# Shaping a minibinder against a WXG100 protein

The starting design is a three-helix minibinder of 74 residues, lying along the helices of its target, a WXG100 family type VII secretion protein from Bacillaceae.

Target sequence, possibly a single domain: MGINVHAAHSQANKISHYASTLRDVQQHLVRARGNLNNGWQAEEMLYVNQAIEQMSRDMAALASKLEGISSDVRSAANDINREEEAKAEREAKAKAEAEAKAKKAHDKK

Starting design: MNILAKSLMRKARRFKKELKKMASSSSSPKRKRKLKQLIRYVELLIDALKLIIDGDSDDDLDEFFDDFDRVADD

Predicted complex (target, then binder):
């Protein structure tokens, strides 16, 4: 059973959506932290800032890994599509040559 | 990738627990509201990590994106 190029692109799109979601949550979390910084005690803000920064780095790392996987899946799908296009071109060329050969044989008679 | 996602989920759950403690001990309605907003974003992060760890159910993804759009509009 061969690889379905359409399914590969759909899976790559799902993975990209995971990465985009992580980056969106990261931005919202940092923005919400900024709102908390107004009027808070330094000790509590140190803990919250450190926790959000640590999680933000982890979210960025995970998003980058997901983006890399999505890119790899898309590259594989594109390679398969090029192989299918090349096969179709060879088949069309062989058909055209067979038709031309038959026409030439008919005209000689 | 599951190791990184599981580690981040543990951190997010611990952070959520601490934020709930801070919210329950606060007498300021403005501070409570901002803490609740932060808790909601942490819950969205946990839900997204569950999807990444458990794989790729299309139905779960559609429901998550609908919920995310609601929270992000706030």
């Amino acid at each position: 059973m061969g690889i379905n190029v359409h399914a590969a692109h759909s899976q790559a799109n799902k993975i990209s959506h995971y990465a985009s979601t992580l980056r969106d949550v990261q931005q919202h979390l940092v923005r919400a932290r900024g709102n908390l910084n107004n009027g808070w005690q330094a000790e509590e803000m140190l803990y919250v800032n450190q926790a959000i920064e640590q999680m933000s780095r982890d979210m960025a790392a995970l998003a980058s890994k997901l983006e890399g996987i999505s890119s790899d899946v898309r590259s594989a799908a594109n390679d398969i599509n090029r192989e299918e296009e090349a096969k179709a071109e060879r088949e069309a060329k062989a058909k055209a040559e067979a038709e031309a050969k038959a026409k030439k044989a008919h005209d000689k008679k | 990738m599951n190791i990184l996602a599981k580690s981040l989920m543990r951190k997010a759950r611990r952070f959520k627990k601490e934020l709930k403690k801070m919210a329950s001990s606060s007498s300021s309605p403005k501070r409570k509201r901002k803490l609740k907003q932060l808790i909601r974003y942490v819950e969205l992060l946990i839900d997204a990590l569950k999807l990444i760890i458990d794989g790729d159910s299309d139905d779960d993804l559609d429901e998550f994106f609908d919920d995310f759009d609601r929270v992000a509009d706030d």

The binder's first helix lays Leu8 and Phe15 against a largely hydrophobic stretch around target Met55. The second runs from target Trp40 to target Tyr18, and the third adds contacts around target Thr21. All structures and outcomes here are computed predictions, untested by experiment.

Each trial mutates the baseline, the best design so far. Residues belong to the binder unless marked as the target's.

## Trial 1: Leucine in place of Ala12

Problem: A colleague thinks this mutation weakens binding. Do you agree?

Solution: Yes, predicted binding falls, and the baseline stays. Ala12 only grazes target Met55, and with leucine the binder has no reliable placement. Perhaps the larger side chain lacks room.

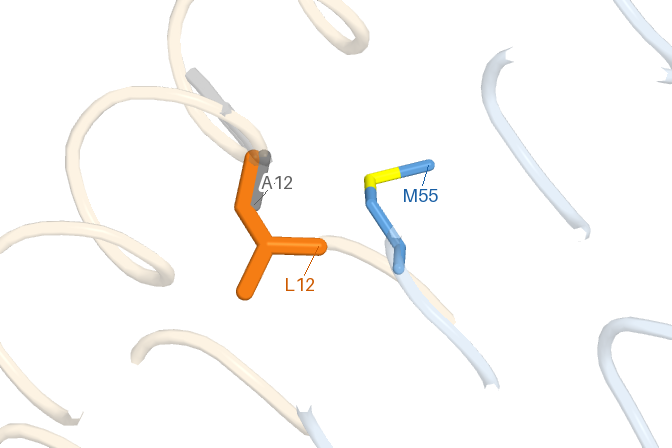
Leucine in place of Ala12 near target Met55, with the old side chain gray, the new orange and the target blue. Throughout, dashed lines are the polar contacts of just the one model drawn; the text follows the consensus of the predictions, so the two can differ.

## Trial 2: Glutamine in place of Arg31

Problem: Does this variant outperform the baseline?

Solution: No, it is predicted to be on par and is set aside. Glutamine still touches target Trp40 but loses arginine's salt bridge to target Glu44, suggesting that the bridge contributes little.

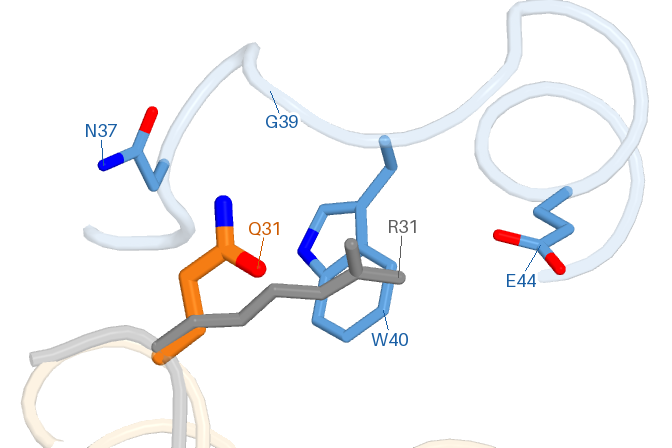
Glutamine in place of Arg31, near target Trp40 and Glu44.

## Trial 3: Methionine in place of Asp58

Problem: Would this be a step backward?

Solution: No, a predicted step forward, and Met58 joins the baseline. Aspartate's salt bridge to target Lys14 disappears, methionine finds no lasting partner, and Phe68 leaves target Val25. These losses do not explain the gain.

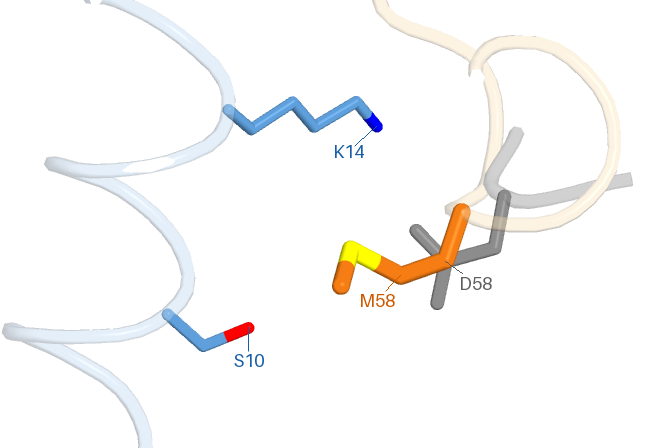
Methionine in place of Asp58, near target Ser10 and Lys14.

## Trial 4: Alanine in place of Leu4, glutamate in place of Leu45

Problem: Briefly, what happens to binding?

Solution: The pair impairs it in the prediction and is dropped. Alanine gives up leucine's contacts with target Ala61, Leu62 and Lys65. Glutamate, like Leu45, meets target Met59, and also reaches target Val25. A charge among these nonpolar neighbours may be costly, though neither mutation is tested alone.

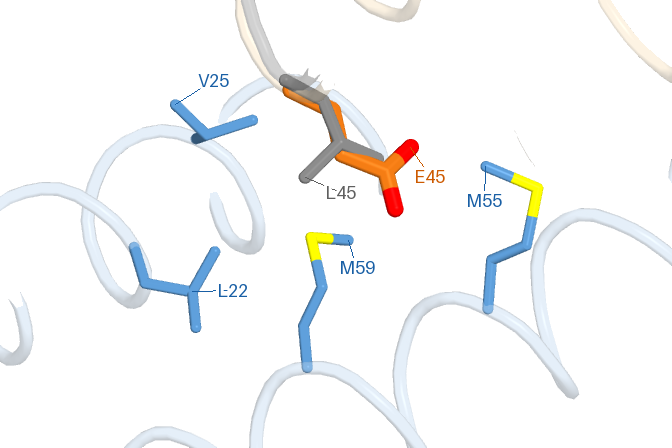
Glutamate in place of Leu45, near target Val25 and Met59.

## Trial 5: Arginine in place of Leu49

Problem: My colleague expects poorer binding here. What is your opinion?

Solution: Predicted binding is indeed far poorer, so Leu49 stays. It lightly touches target Leu22 and Leu62, whereas arginine yields no dependable complex. A long, charged side chain probably fits badly beside those leucines.

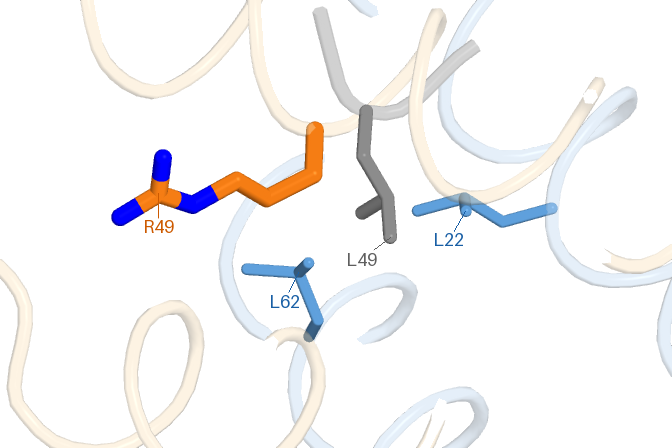
Arginine in place of Leu49, near target Leu22 and Leu62.

## Trial 6: Glutamate in place of Tyr41

Problem: Is it fair to say this beats the baseline?

Solution: No, computed performance is level, and Tyr41 remains. Glutamate keeps the contacts with target His28 and Leu29 and adds a hydrogen bond to that histidine, while Leu38 loses target Ala32. Gain and loss may cancel.

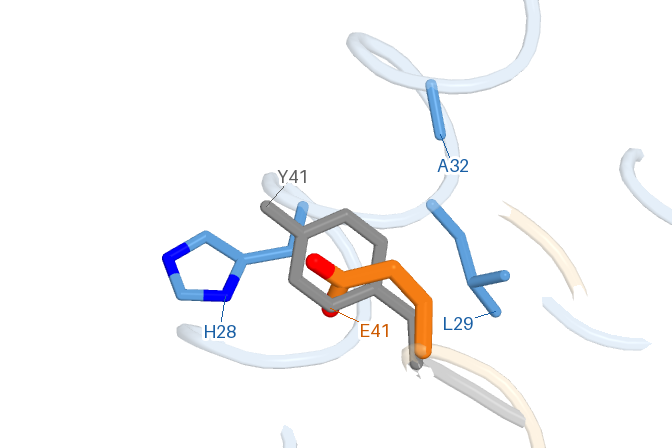
Glutamate in place of Tyr41, near target His28 and Leu29.

## Trial 7: Glutamine in place of Arg31, asparagine in place of Leu38

Problem: Would this pair set the binder back?

Solution: Yes, modelled binding worsens sharply, and both are discarded. Arg31 meets target Trp40 and Glu44, and Leu38 meets target Ala32, but the variant cannot be placed with confidence. Glutamine alone is neutral on the earlier baseline, so suspicion falls on polar asparagine at a hydrophobic contact.

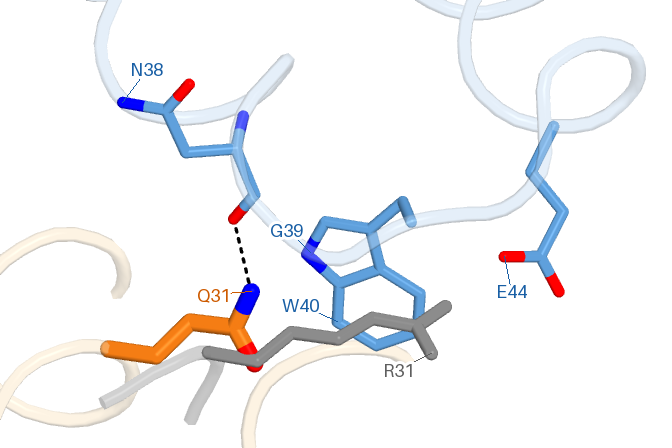
Glutamine in place of Arg31, near target Gly39, Trp40 and Glu44.

## Trial 8: Methionine in place of Phe15, isoleucine in place of Arg31

Problem: In short, the effect on binding?

Solution: A large predicted loss, so the baseline holds. Phe15 spans target Tyr47, Val48, Ala51, Ile52 and Met55, while Arg31 pairs with target Glu44. The variant has no trustworthy arrangement to compare, and either mutation could be responsible.

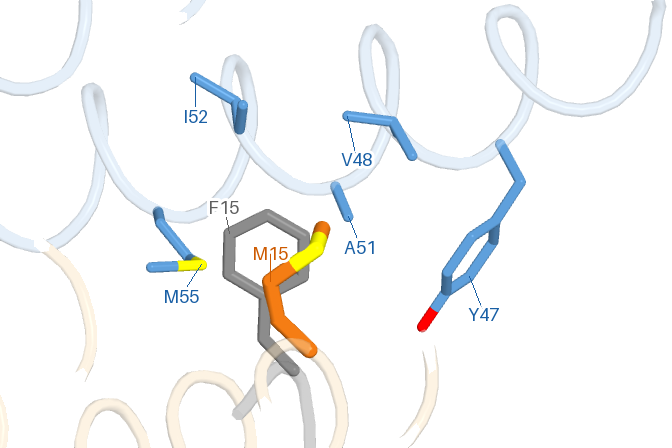
Methionine in place of Phe15, near target Tyr47, Val48 and Met55.

## Trial 9: Tyrosine in place of Phe68, isoleucine in place of Ala72

Problem: Does this variant bind more poorly, as my colleague suspects?

Solution: No, it is predicted to bind more strongly and becomes the baseline. Phe68 has no stable contact by this stage, whereas tyrosine rests against target Ala76 and Ile80 and hydrogen-bonds to target Asp79, suggesting a shifted third helix. Position 72 has no steady partner before or after, yet the credit belongs to the pair.

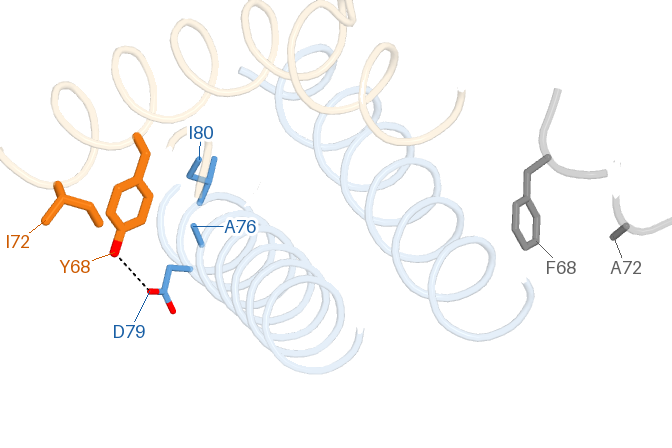
Tyrosine in place of Phe68 and isoleucine in place of Ala72, with target Ala76, Asp79 and Ile80 and the old binder overlaid on the new pose.

## Trial 10: Leucine in place of Tyr41

Problem: Can we call this a stronger binder?

Solution: No, the prediction is about equal, so tyrosine stays. Both side chains lie against target His28 and Leu29, which apparently do not require an aromatic partner.

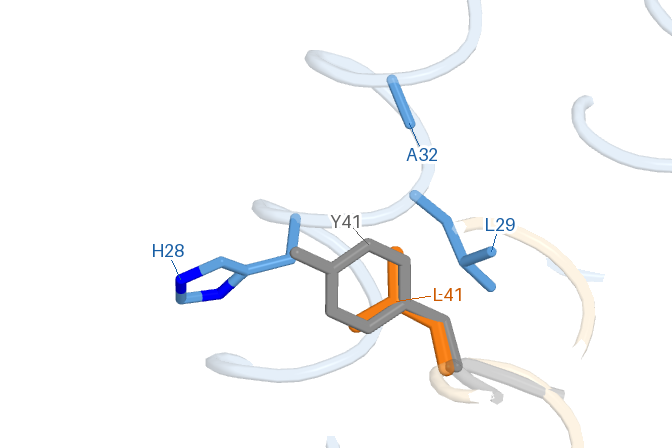
Leucine in place of Tyr41, near target His28 and Leu29.

## Trial 11: Lysine in place of Arg40

Problem: Is this a step backward?

Solution: More like standing still, by the prediction, and Arg40 remains. The mutation preserves the positive charge, and neither residue consistently touches the target.

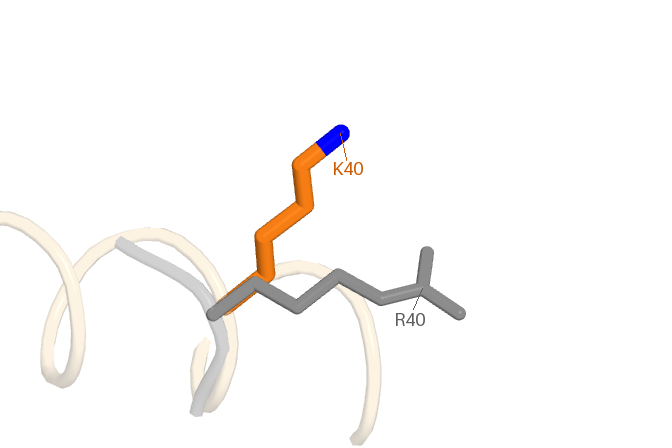
Lysine in place of Arg40, with no target residue close enough to draw.

## Trial 12: Asparagine in place of Ile3, tyrosine in place of Phe65

Problem: Briefly, these mutations and binding?

Solution: No appreciable predicted effect, and neither is kept. Position 3 lacks a steady contact either way. Phe65 leans on target Val73, while tyrosine merely brushes target Asp72 and Val73.

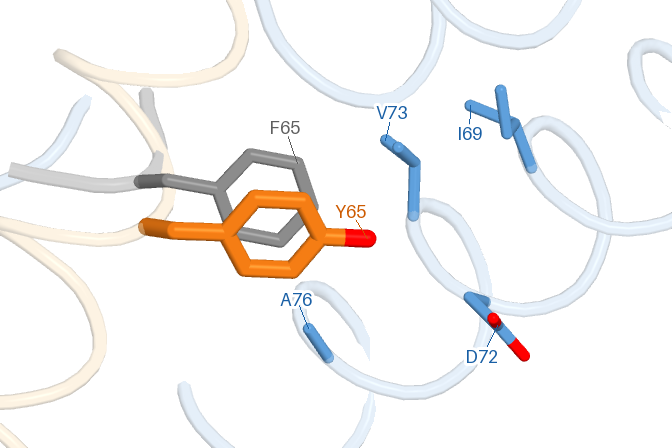
Tyrosine in place of Phe65, near target Asp72 and Val73.

## Trial 13: Alanine in place of Phe15, leucine in place of Ala48, valine in place of Leu61

Problem: My colleague thinks these weaken binding. Would you agree?

Solution: No, computed binding strengthens, and all three enter the baseline. Ala48 scarcely reaches target Thr21, but leucine nestles against target Tyr18, Thr21 and Leu22. Ala15 retains only target Met55 from phenylalanine's broad patch, while Leu19 gains target Val48. Position 61 trades target Ile15 for a light touch on target Tyr18. Redistributing bulk may seat the helices better, though no single mutation can be credited.

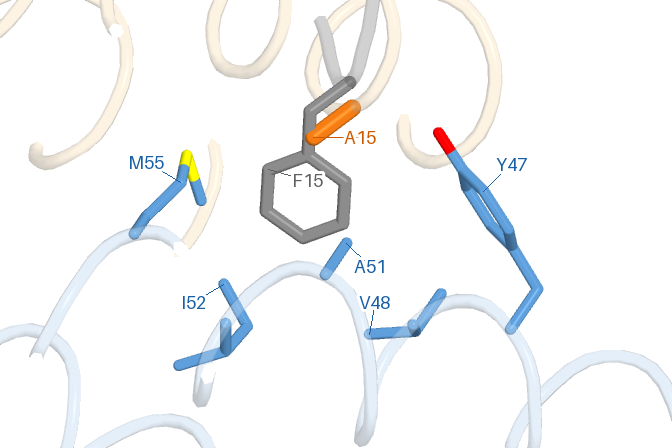
Alanine in place of Phe15, near target Val48, Ile52 and Met55.

## Trial 14: Methionine in place of both Leu4 and Lys34

Problem: Does this pair outperform the baseline?

Solution: No, predicted binding is comparable, and the pair is left behind. Met4 keeps target Ala61, Leu62 and Lys65 but loses target Asp58. Met34 stays against target Asn35 and Leu36 without lysine's hydrogen bond to that asparagine's backbone, so the bond seems dispensable.

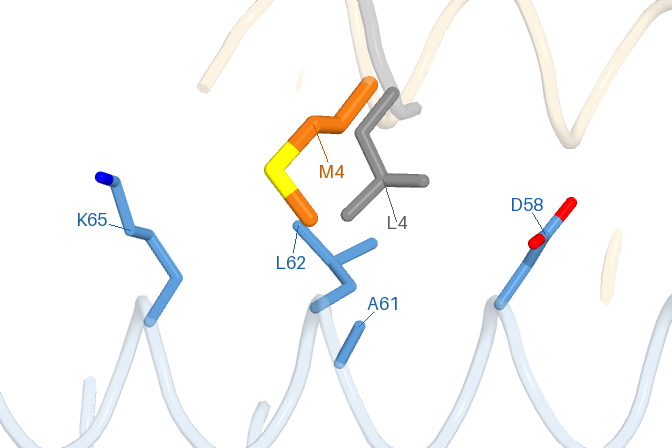
Methionine in place of Leu4, near target Asp58, Leu62 and Lys65.

## Trial 15: Leucine in place of Arg31, valine in place of Leu35

Problem: Would the binder lose ground?

Solution: Yes, modelled binding worsens, and the baseline stands. Position 31 keeps target Trp40 and adds target Gly39, while position 35 keeps target Leu36 and Trp40. The contacts leave the decline unexplained.

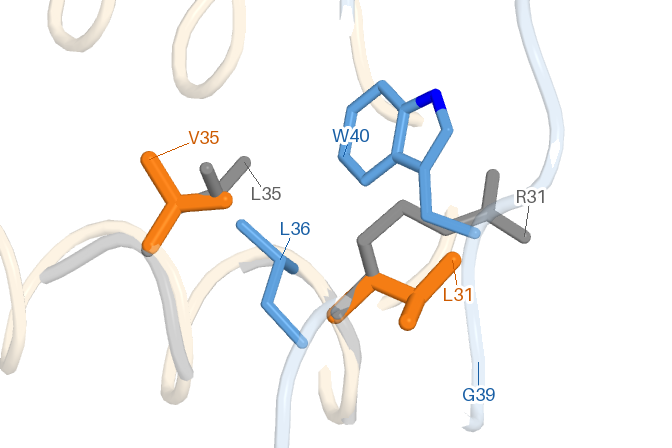
Leucine in place of Arg31 and valine in place of Leu35, near target Leu36 and Trp40.

## Trial 16: Tyrosine in place of both Glu18 and Phe65

Problem: In brief, what do these do to binding?

Solution: They improve it in the prediction and are carried forward. Binder Tyr18 keeps glutamate's contact with target Tyr47 and adds target Val48, a plausible setting for a ring. Tyr65 retains target His17 and Thr21, loses target Tyr18, and gains a hydrogen bond to the threonine. Either tyrosine, or both, may help.

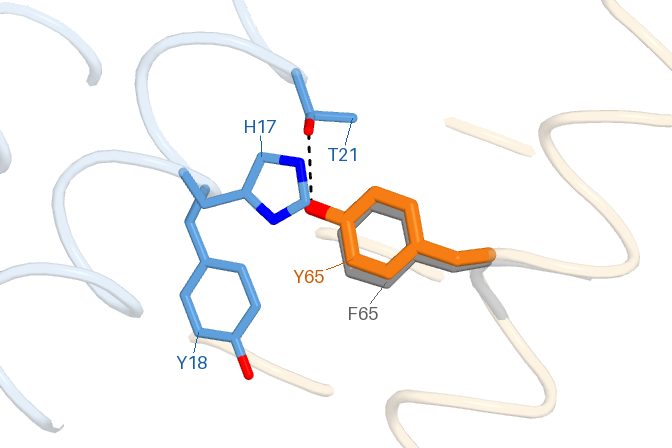
Tyrosine in place of Phe65, near target His17, Tyr18 and Thr21.

## Trial 17: Glycine in place of Leu4, lysine in place of Leu35, alanine in place of Leu38

Problem: Is binding poorer, as my colleague believes?

Solution: No, it is predicted to be comparable, and the baseline is retained. Gly4 abandons the patch around target Leu62, a residue that Ile3 now reaches. Lys35 only skims leucine's partners, target Leu36 and Trp40, and Ala38 loosens contact with target Leu29 and Ala32. Ile3 may compensate in part, but the tolerance is largely unexplained.

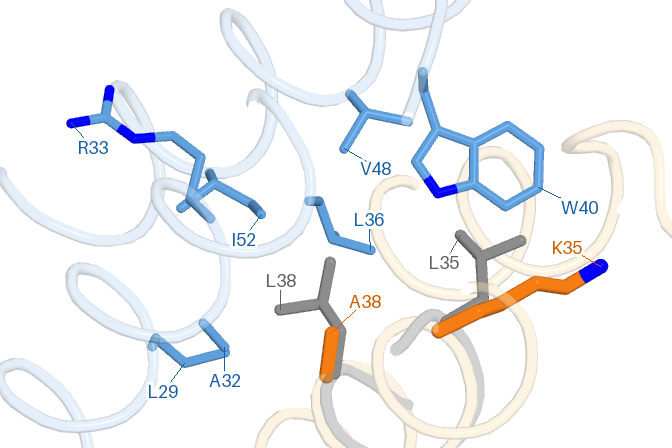
Alanine in place of Leu38 and lysine in place of Leu35, near target Leu29, Ala32, Leu36 and Trp40.

## The resulting design

The best design comes from trial 16 and also carries the mutations of trials 3, 9 and 13. It is predicted to bind far better than the start, with a confidently modelled interface.

Final sequence: MNILAKSLMRKARRAKKYLKKMASSSSSPKRKRKLKQLIRYVELLIDLLKLIIDGDSMDDVDEFYDDYDRVIDD

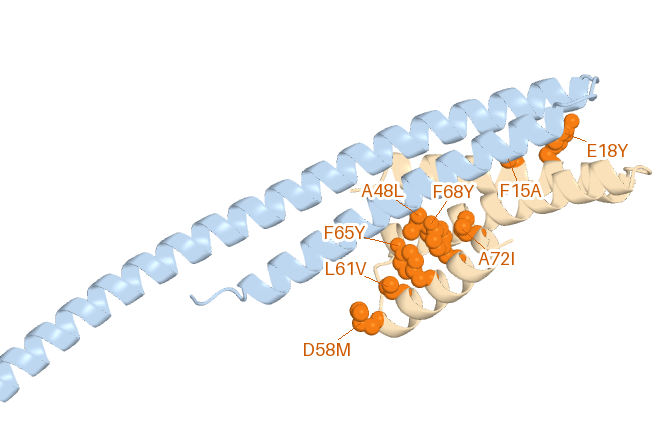
The final complex, with the target pale blue, the binder pale orange and mutated side chains as orange spheres.

## What does this target want?

The predictions favor a long hydrophobic face: Leu8 and Leu45 on target Met59, Leu48 and Ile52 on target Tyr18, and binder Tyr18, Leu19 and Met22 around target Val48. Small Ala15 works in combination with larger Leu48 and with Val61.

On the third helix, the favored designs carry tyrosines, which offer both a ring and a hydroxyl. In the final complex, Tyr65 hydrogen-bonds to target Thr21 and Tyr68 to target Asp24, while Ile72 meets target His28. That helix changes partners between trials, so these pairings deserve caution.

Position 41 tolerates varied chemistry, and the starting salt bridges from positions 31 and 58 appear expendable. The predictions argue against leucine at 12 and arginine at 49 and, less certainly, against a charge at 45 or a polar side chain at 38.